# Designing an antibody against a winged helix-turn-helix protein

The target was a winged helix-turn-helix domain-containing protein from Halobacteriales, possibly a single domain of it: MSERQPAEWMCNLDERIMELLKREGWATARHIERTMRMNASKGRSYERLRMLTYAGLVAPIFEDSTMYELTREGQMYLAGELDAQHQPRPNPQAV

The starting antibody Fv, numbered sequentially along each chain, was: VH: EVQLVQSGAEVKKPGSSVKVSCKASGYTFRVHTMHWVRQAPGQGLEWIGYILATIDLRKYAQKFQGRVTLTSDKSTSTAYMELSSLRSEDTAVYYCARVNVTTGGLAVWGQGTTVTVSS VL: DIQMTQSPSSLSASVGDRVTITCRASEHIGNFVSWYQQKPGKVPKLLIYNANNLEEGVPSRFSGSGSGTDFTLTISSLQPEDVATYYCQHSLFQTLTFGQGTRLEIK

A model of the two together, with the target as the first chain:
Amino acid sequence: MSERQPAEWMCNLDERIMELLKREGWATARHIERTMRMNASKGRSYERLRMLTYAGLVAPIFEDSTMYELTREGQMYLAGELDAQHQPRPNPQAV
Amino acid sequence: EVQLVQSGAEVKKPGSSVKVSCKASGYTFRVHTMHWVRQAPGQGLEWIGYILATIDLRKYAQKFQGRVTLTSDKSTSTAYMELSSLRSEDTAVYYCARVNVTTGGLAVWGQGTTVTVSS
Amino acid sequence: DIQMTQSPSSLSASVGDRVTITCRASEHIGNFVSWYQQKPGKVPKLLIYNANNLEEGVPSRFSGSGSGTDFTLTISSLQPEDVATYYCQHSLFQTLTFGQGTRLEIK
């Protein structure tokens, strides 16, 4: 049994988004808003998708896509096989 | 199908800078990162860094932090690597290569650009 | 940065031999390892991705295995055209590190 190792910047919505992506293959921020049982407005869901993208845990399917999918790293994270705690905090300006 | 064509060979003096271009052509459906790798004469492959133009994300190997800048021009499908404060140890063939974020493999490589740093 | 250590640095083998090259990561990297073949004067060619997936067009005598920190590239029956330098490479979070390379020659 492997427990996930979340980074300090990650929140519960991030976990639910990645689980949705694993289950359904891909999603948009609008789809997340419509299907989540927690407070997940389209705007907030997009913010989290951007953070997860900078962290390398999800990615847009193609250039300028509104559809996102789980990366190999994201799948490994959900399985408890990836230590996100010790990865640098995502910073869009620093990259 | 996808091709990467790099700029021509460069001869530089120590302390100067070099900027190598890598133009991508051909169809691509998936998001991918552009990586830069170098190989000094008789030596192994050395990763420099990558750029993901879609979200303006850049990462550099620790060895090159502060000396390398990766940029891209989406309108011309061209990526650039600039290396400053050149030393003789920077003499190498510089490659661009693409990775698919799903597989993690560098399947498409540019032809390489020879950069020679000599006094 | 994660270090990738290849073994051996060079080896000689006869046509038809089974050849094994190993690679060890300094940290657990799941299965995020690729293997490349580079012939003199040529660009590297991807052989294996995600530790054990054969790239399209690569002969089936090549295979990969391993997870975590220890990885292996195997050539089941060495052919003359397999003379090259082989590299392992991790790709965790798309930060890449290559092993130092293994030069393979025919006896």

Every structure and binding effect here was computed rather than measured, so take each as a presumably sensible guess.

## Light CDR1 and heavy CDR3

The first trial made the replacement light F32L, in CDR1. The starting design had no reliable pose, so the phenylalanine's partners were unknown. Computed binding went up, and this became the baseline. The leucine rested against R72, E73 and M76 on a target helix, but with no earlier pose to compare, we could not say why it helped.

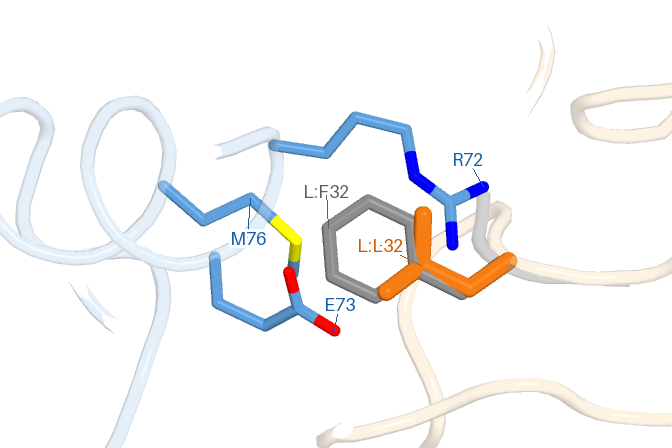
Light F32L, with the old side chain in gray, the new one in orange, and target R72, E73 and M76 in blue. Here and below, any dashes link polar atoms that lie close in one sampled model; only those that persist from model to model count as bonds in the text.

Next came heavy T54I/T103E. Heavy T54, in CDR2, lay against target P60, while heavy T103, in CDR3, grazed target R72. Computed binding went far down, and the baseline stayed. The variant could not be placed reliably, and we could not divide the blame between the replacements.

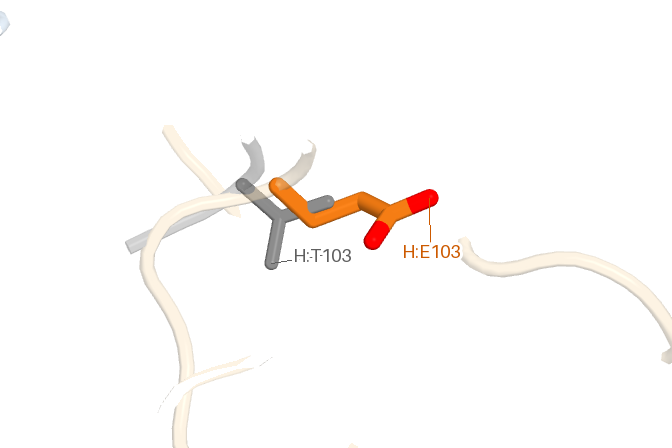
Heavy T103E, overlaid on the baseline's pose, with no target residue near enough to draw.

Trial 3 was heavy T103D/G104W, at two positions that only brushed target R72. Down went computed binding, so neither was kept. Again the pose was uncertain. Perhaps this stretch of loop tolerated added charge or bulk poorly, even with an arginine nearby.

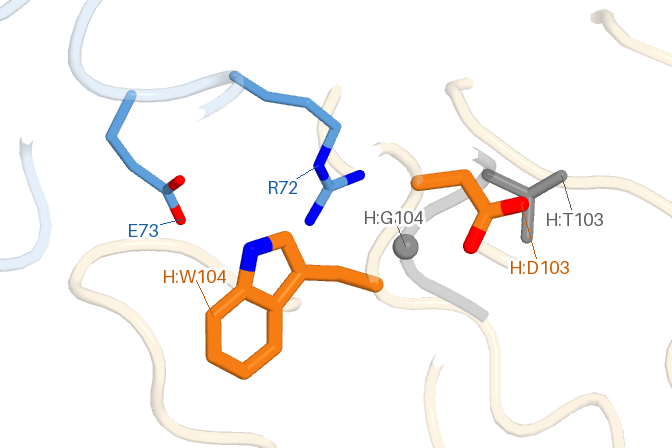
Heavy T103D/G104W, overlaid on the baseline's pose, with target R72 and E73.

In the same loop, heavy V101P replaced a valine that had faint contact with target E69. This time computed binding went up, giving a new baseline. The proline sat against target A59, and its backbone hydrogen-bonded to that of target R72. Heavy R30 took over from heavy V31 in bonding to the backbone of target I61, and heavy H32 met target P60, while the light chain lost contacts with target R72 and E73. Proline restricts the backbone, so it may have held the loop in a useful shape.

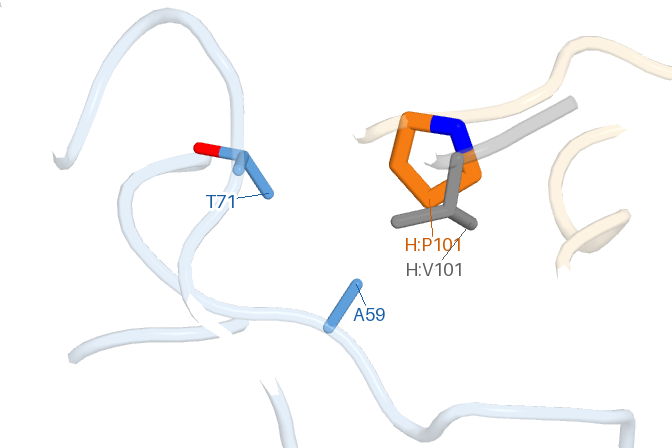
Heavy V101P, with the old binder overlaid on the new pose, beside target A59 and T71.

## Light CDR3 and the CDR1 loops

Trial 5 made light Q94K, in CDR3, where the glutamine just reached target E73. Computed binding went sharply down, and the glutamine stayed. A lysine might have paired with that glutamate, but no dependable pose emerged, so the contacts offered no explanation.

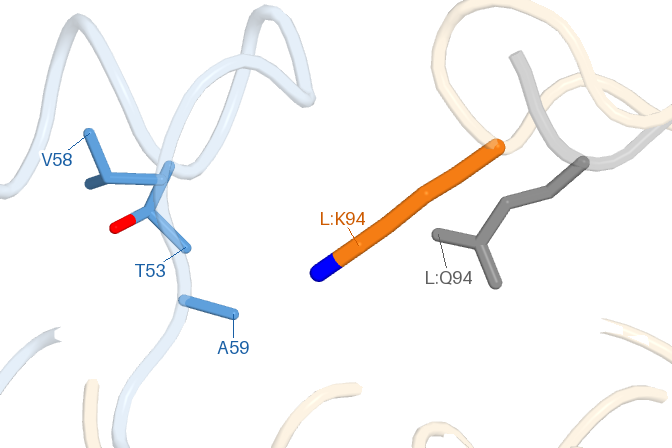
Light Q94K, with target T53, V58 and A59.

Heavy R30E then reversed a charge in CDR1. The arginine had formed a salt bridge with E69, on a target strand, besides its backbone bond to target I61. Computed binding went a long way down, leaving the baseline as it was. The variant had no settled pose, probably because an attraction to target E69 had become a repulsion.

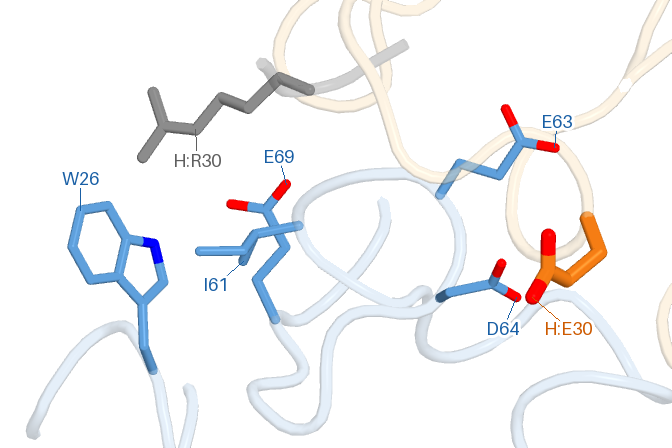
Heavy R30E, overlaid on the baseline's pose, with target W26, I61, E63, D64 and E69.

Trial 7 combined light N31D/L32F/S91N. Light N31 had no steady partner, light L32 lay against target R72 and M76, and light S91 hydrogen-bonded to target R72. Computed binding went up, and all three were carried forward, undoing the first trial's replacement.

Light D31 now made a salt bridge with target R72, light F32 covered target R72, E73 and M76, and light N91 skimmed target E73. The pose shifted, and heavy F29 gained a backbone bond to target E63, while heavy H32 left target P60. The new charge pair was a plausible contributor, though the gain belonged to the group.

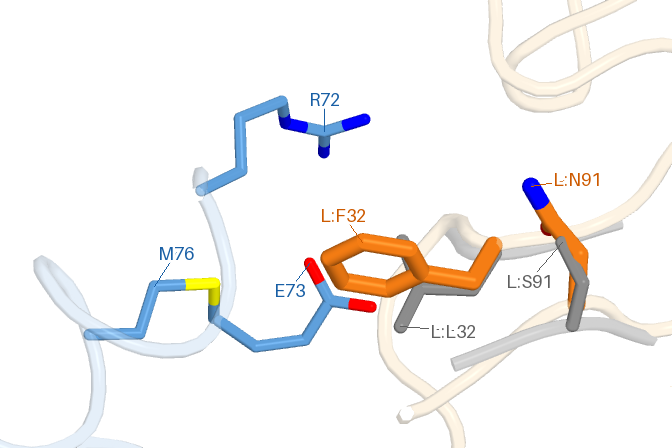
Light L32F/S91N, with the old binder overlaid on the new pose, beside target R72, E73 and M76.

Trial 8 paired heavy Y27I with light G30A, one in each CDR1. Neither old residue touched the target consistently. Up went computed binding, and the pair joined the baseline. Heavy I27 still had no steady partner, and light A30 only grazed target M76. These contacts explained little, and the benefit may have come through loop shape.

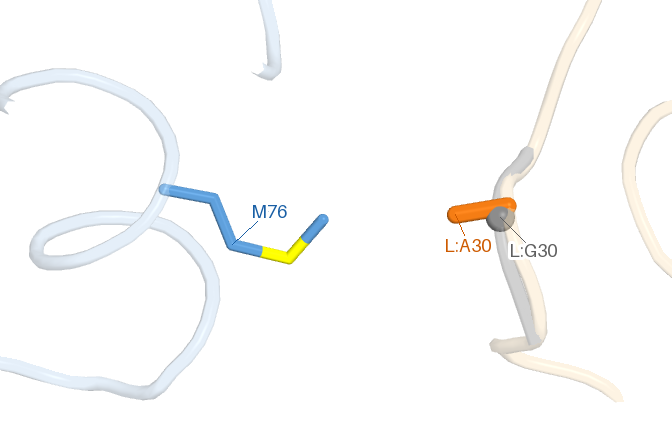
Light G30A, beside target M76.

Light Q94K came round again in trial 9, with the glutamine now brushing target T71 and E73. Computed binding held about level, and the lysine was not adopted. It leaned on target T71 and formed a salt bridge with target E73, while heavy T54 settled against target E63. The cost of stripping water from the charges may have offset their attraction. The contrast with trial 5 suggested that this replacement's effect depended on the surrounding sequence and pose.

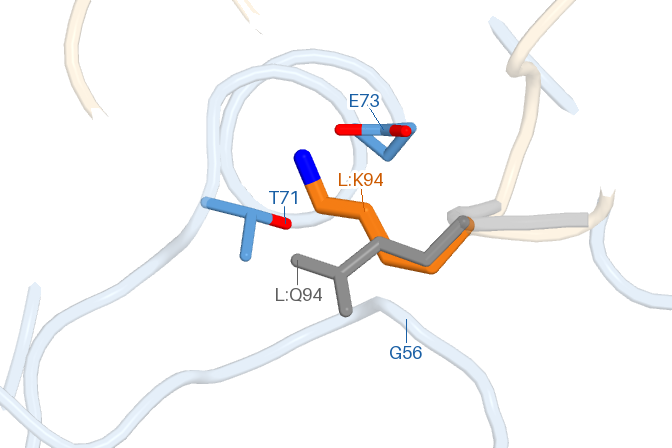
Light Q94K, with target G56, T71 and E73.

## Heavy CDR1 and the target's I61 loop

Trial 10 was heavy R30E/V31I. Both old residues lay against target I61 and F62 and bonded to the I61 backbone. The arginine also paired with target E69, and the valine touched target P60. Computed binding went steeply down, and the pair was dropped. No trustworthy pose remained. The charge reversal was the likelier cause, given trial 6, and the isoleucine's own effect stayed unknown.

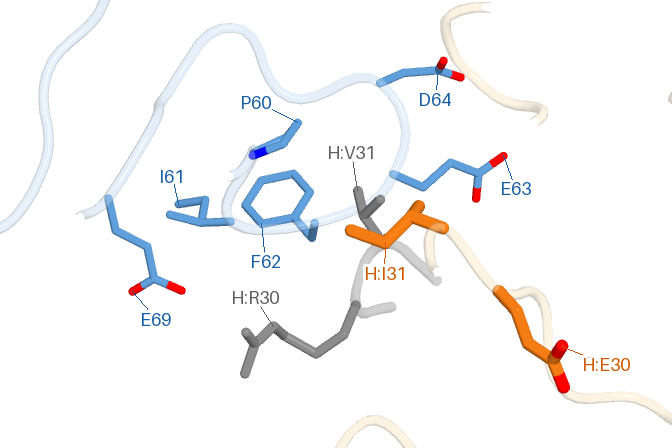
Heavy R30E/V31I, with target P60, I61, F62, E63, D64 and E69.

Heavy T28S/R30E changed that same arginine along with a threonine that skimmed target E63. Computed binding again went far down, and the baseline stood. With the pose unresolved, losing the bridge to target E69 seemed a better explanation than losing a peripheral methyl group.

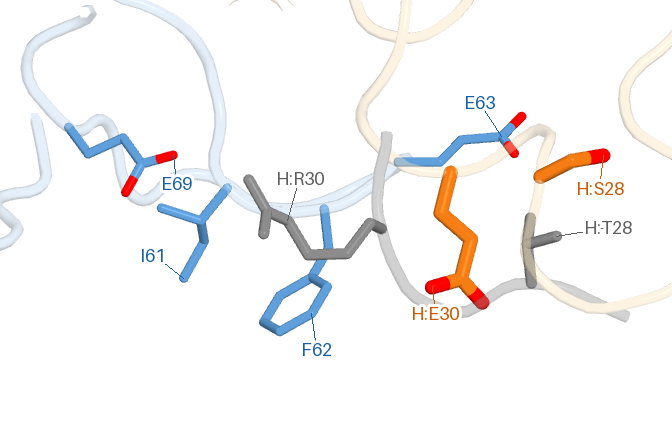
Heavy T28S/R30E, with target I61, F62, E63 and E69.

## Heavy CDR2 and the wider interface

Trial 12 joined heavy R58K to light D31N/N91S, which restored two starting residues. Heavy R58 had slight contact with target Y54 and A94, light D31 paired with target R72, and light N91 brushed target E73. Computed binding went down by a wide margin, and none was retained.

Light N31 had no steady partner, light S91 grazed target R72 and E73, and heavy K58 just reached target Y54. Although light A30 settled onto target M76, heavy I55 lost target Y68 and heavy D56 lost its bond to target R50. This fitted a useful role for the light D31 salt bridge without isolating it.

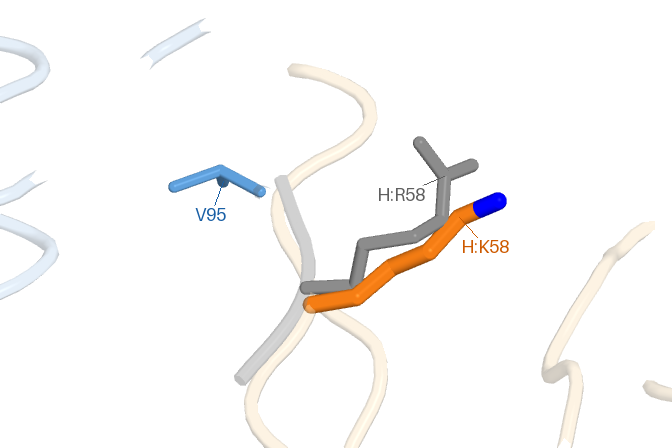
Heavy R58K, beside target V95.

Trial 13 made heavy R30E alone, with the arginine still engaging target I61, F62 and E69. Computed binding went sharply down, so the arginine stayed. The pose was again indeterminate. This replacement needed no companion to do its damage, presumably because it put a negative charge near target E63, D64 and E69.

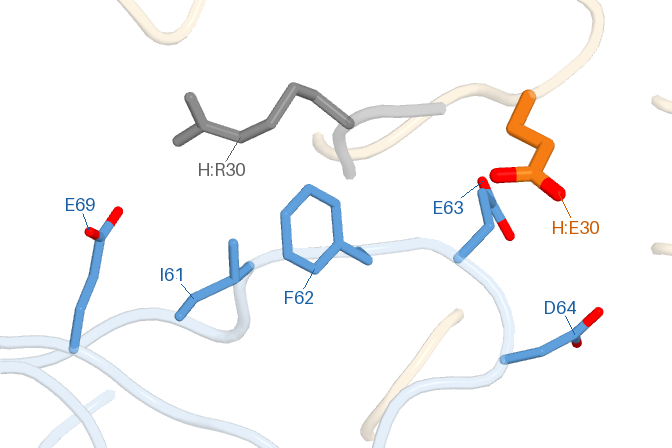
Heavy R30E, overlaid on the baseline's pose, with target I61, F62, E63, D64 and E69.

Heavy T28S was also tried alone, at the threonine bordering target E63. Computed binding hardly moved, and the baseline was unchanged. Serine kept the same faint contact, suggesting that the methyl group mattered little and that heavy R30E had driven trial 11.

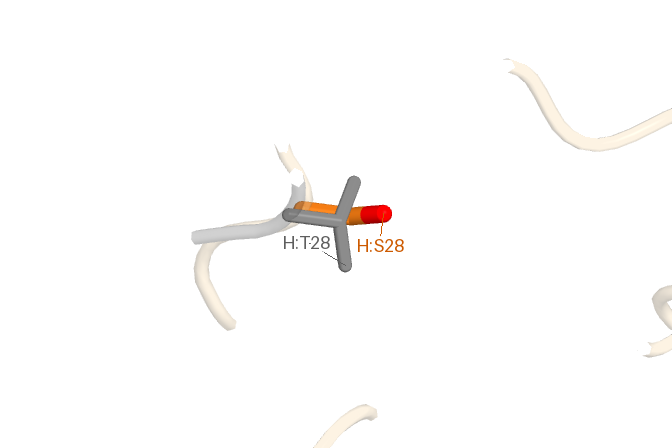
Heavy T28S, with no target residue near enough to draw.

Trial 15 made heavy T54I, where the threonine now grazed target F62, E63 and D64. Computed binding stayed about the same, and the threonine was kept. Isoleucine fitted against target P60 and E63, but a greasy side chain beside an acidic loop may have cost what the closer fit gained.

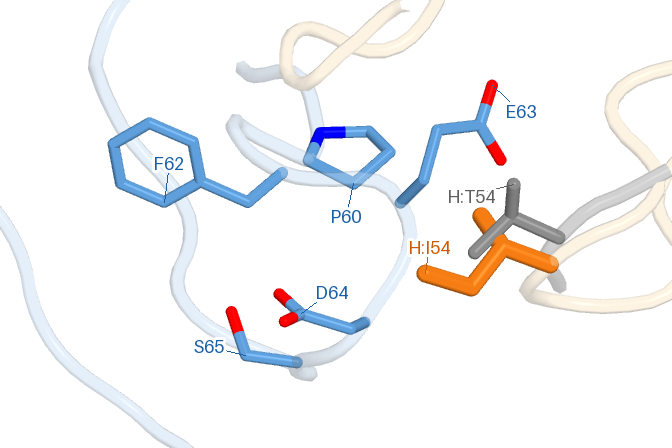
Heavy T54I, with target P60, F62, E63, D64 and S65.

## The whole interface

The best design was the baseline from trial 8, with computed binding far above the start and a confidently predicted interface. It carried heavy Y27I/V101P and light G30A/N31D/S91N.

Its sequence was: VH: EVQLVQSGAEVKKPGSSVKVSCKASGITFRVHTMHWVRQAPGQGLEWIGYILATIDLRKYAQKFQGRVTLTSDKSTSTAYMELSSLRSEDTAVYYCARVNPTTGGLAVWGQGTTVTVSS VL: DIQMTQSPSSLSASVGDRVTITCRASEHIADFVSWYQQKPGKVPKLLIYNANNLEEGVPSRFSGSGSGTDFTLTISSLQPEDVATYYCQHNLFQTLTFGQGTRLEIK

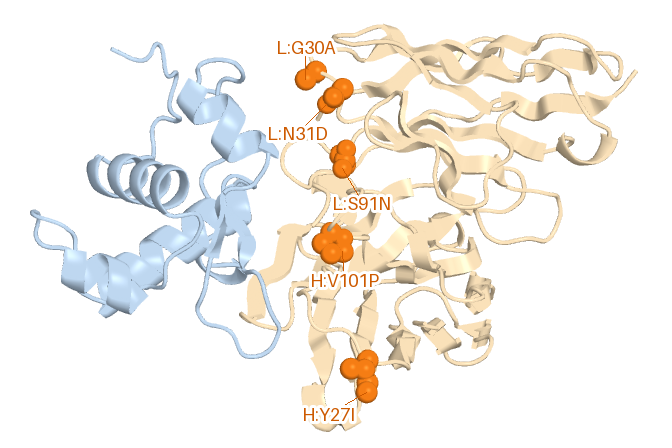
The final complex, with the target in pale blue, the binder in pale orange, and side chains that differ from the start as orange spheres.

So what did this target want? The predictions favored two complementary charges: an arginine at heavy 30 facing target E69 and, on less direct evidence, an aspartate at light 31 facing target R72. Heavy K74 added a salt bridge to target D64, and light N50 a hydrogen bond to target R72.

Around those charges, the favored design placed hydrophobic side chains, most never varied alone. Heavy F29, V31 and L52 lay along target P60 to F62, with backbone hydrogen bonds securing heavy CDR1. Heavy I55 and L57 covered the patch at target T53, Y54 and Y68, and light F32, L92 and F93 gathered around target M76 and L82. At heavy 101, proline was preferred to valine.

Above all, the predictions argued against glutamate at heavy 30. They also disfavored both combinations with an acid at heavy 103, and the one that removed light D31 and N91. Extra contacts from isoleucine at heavy 54 or lysine at light 94 brought no clear predicted gain.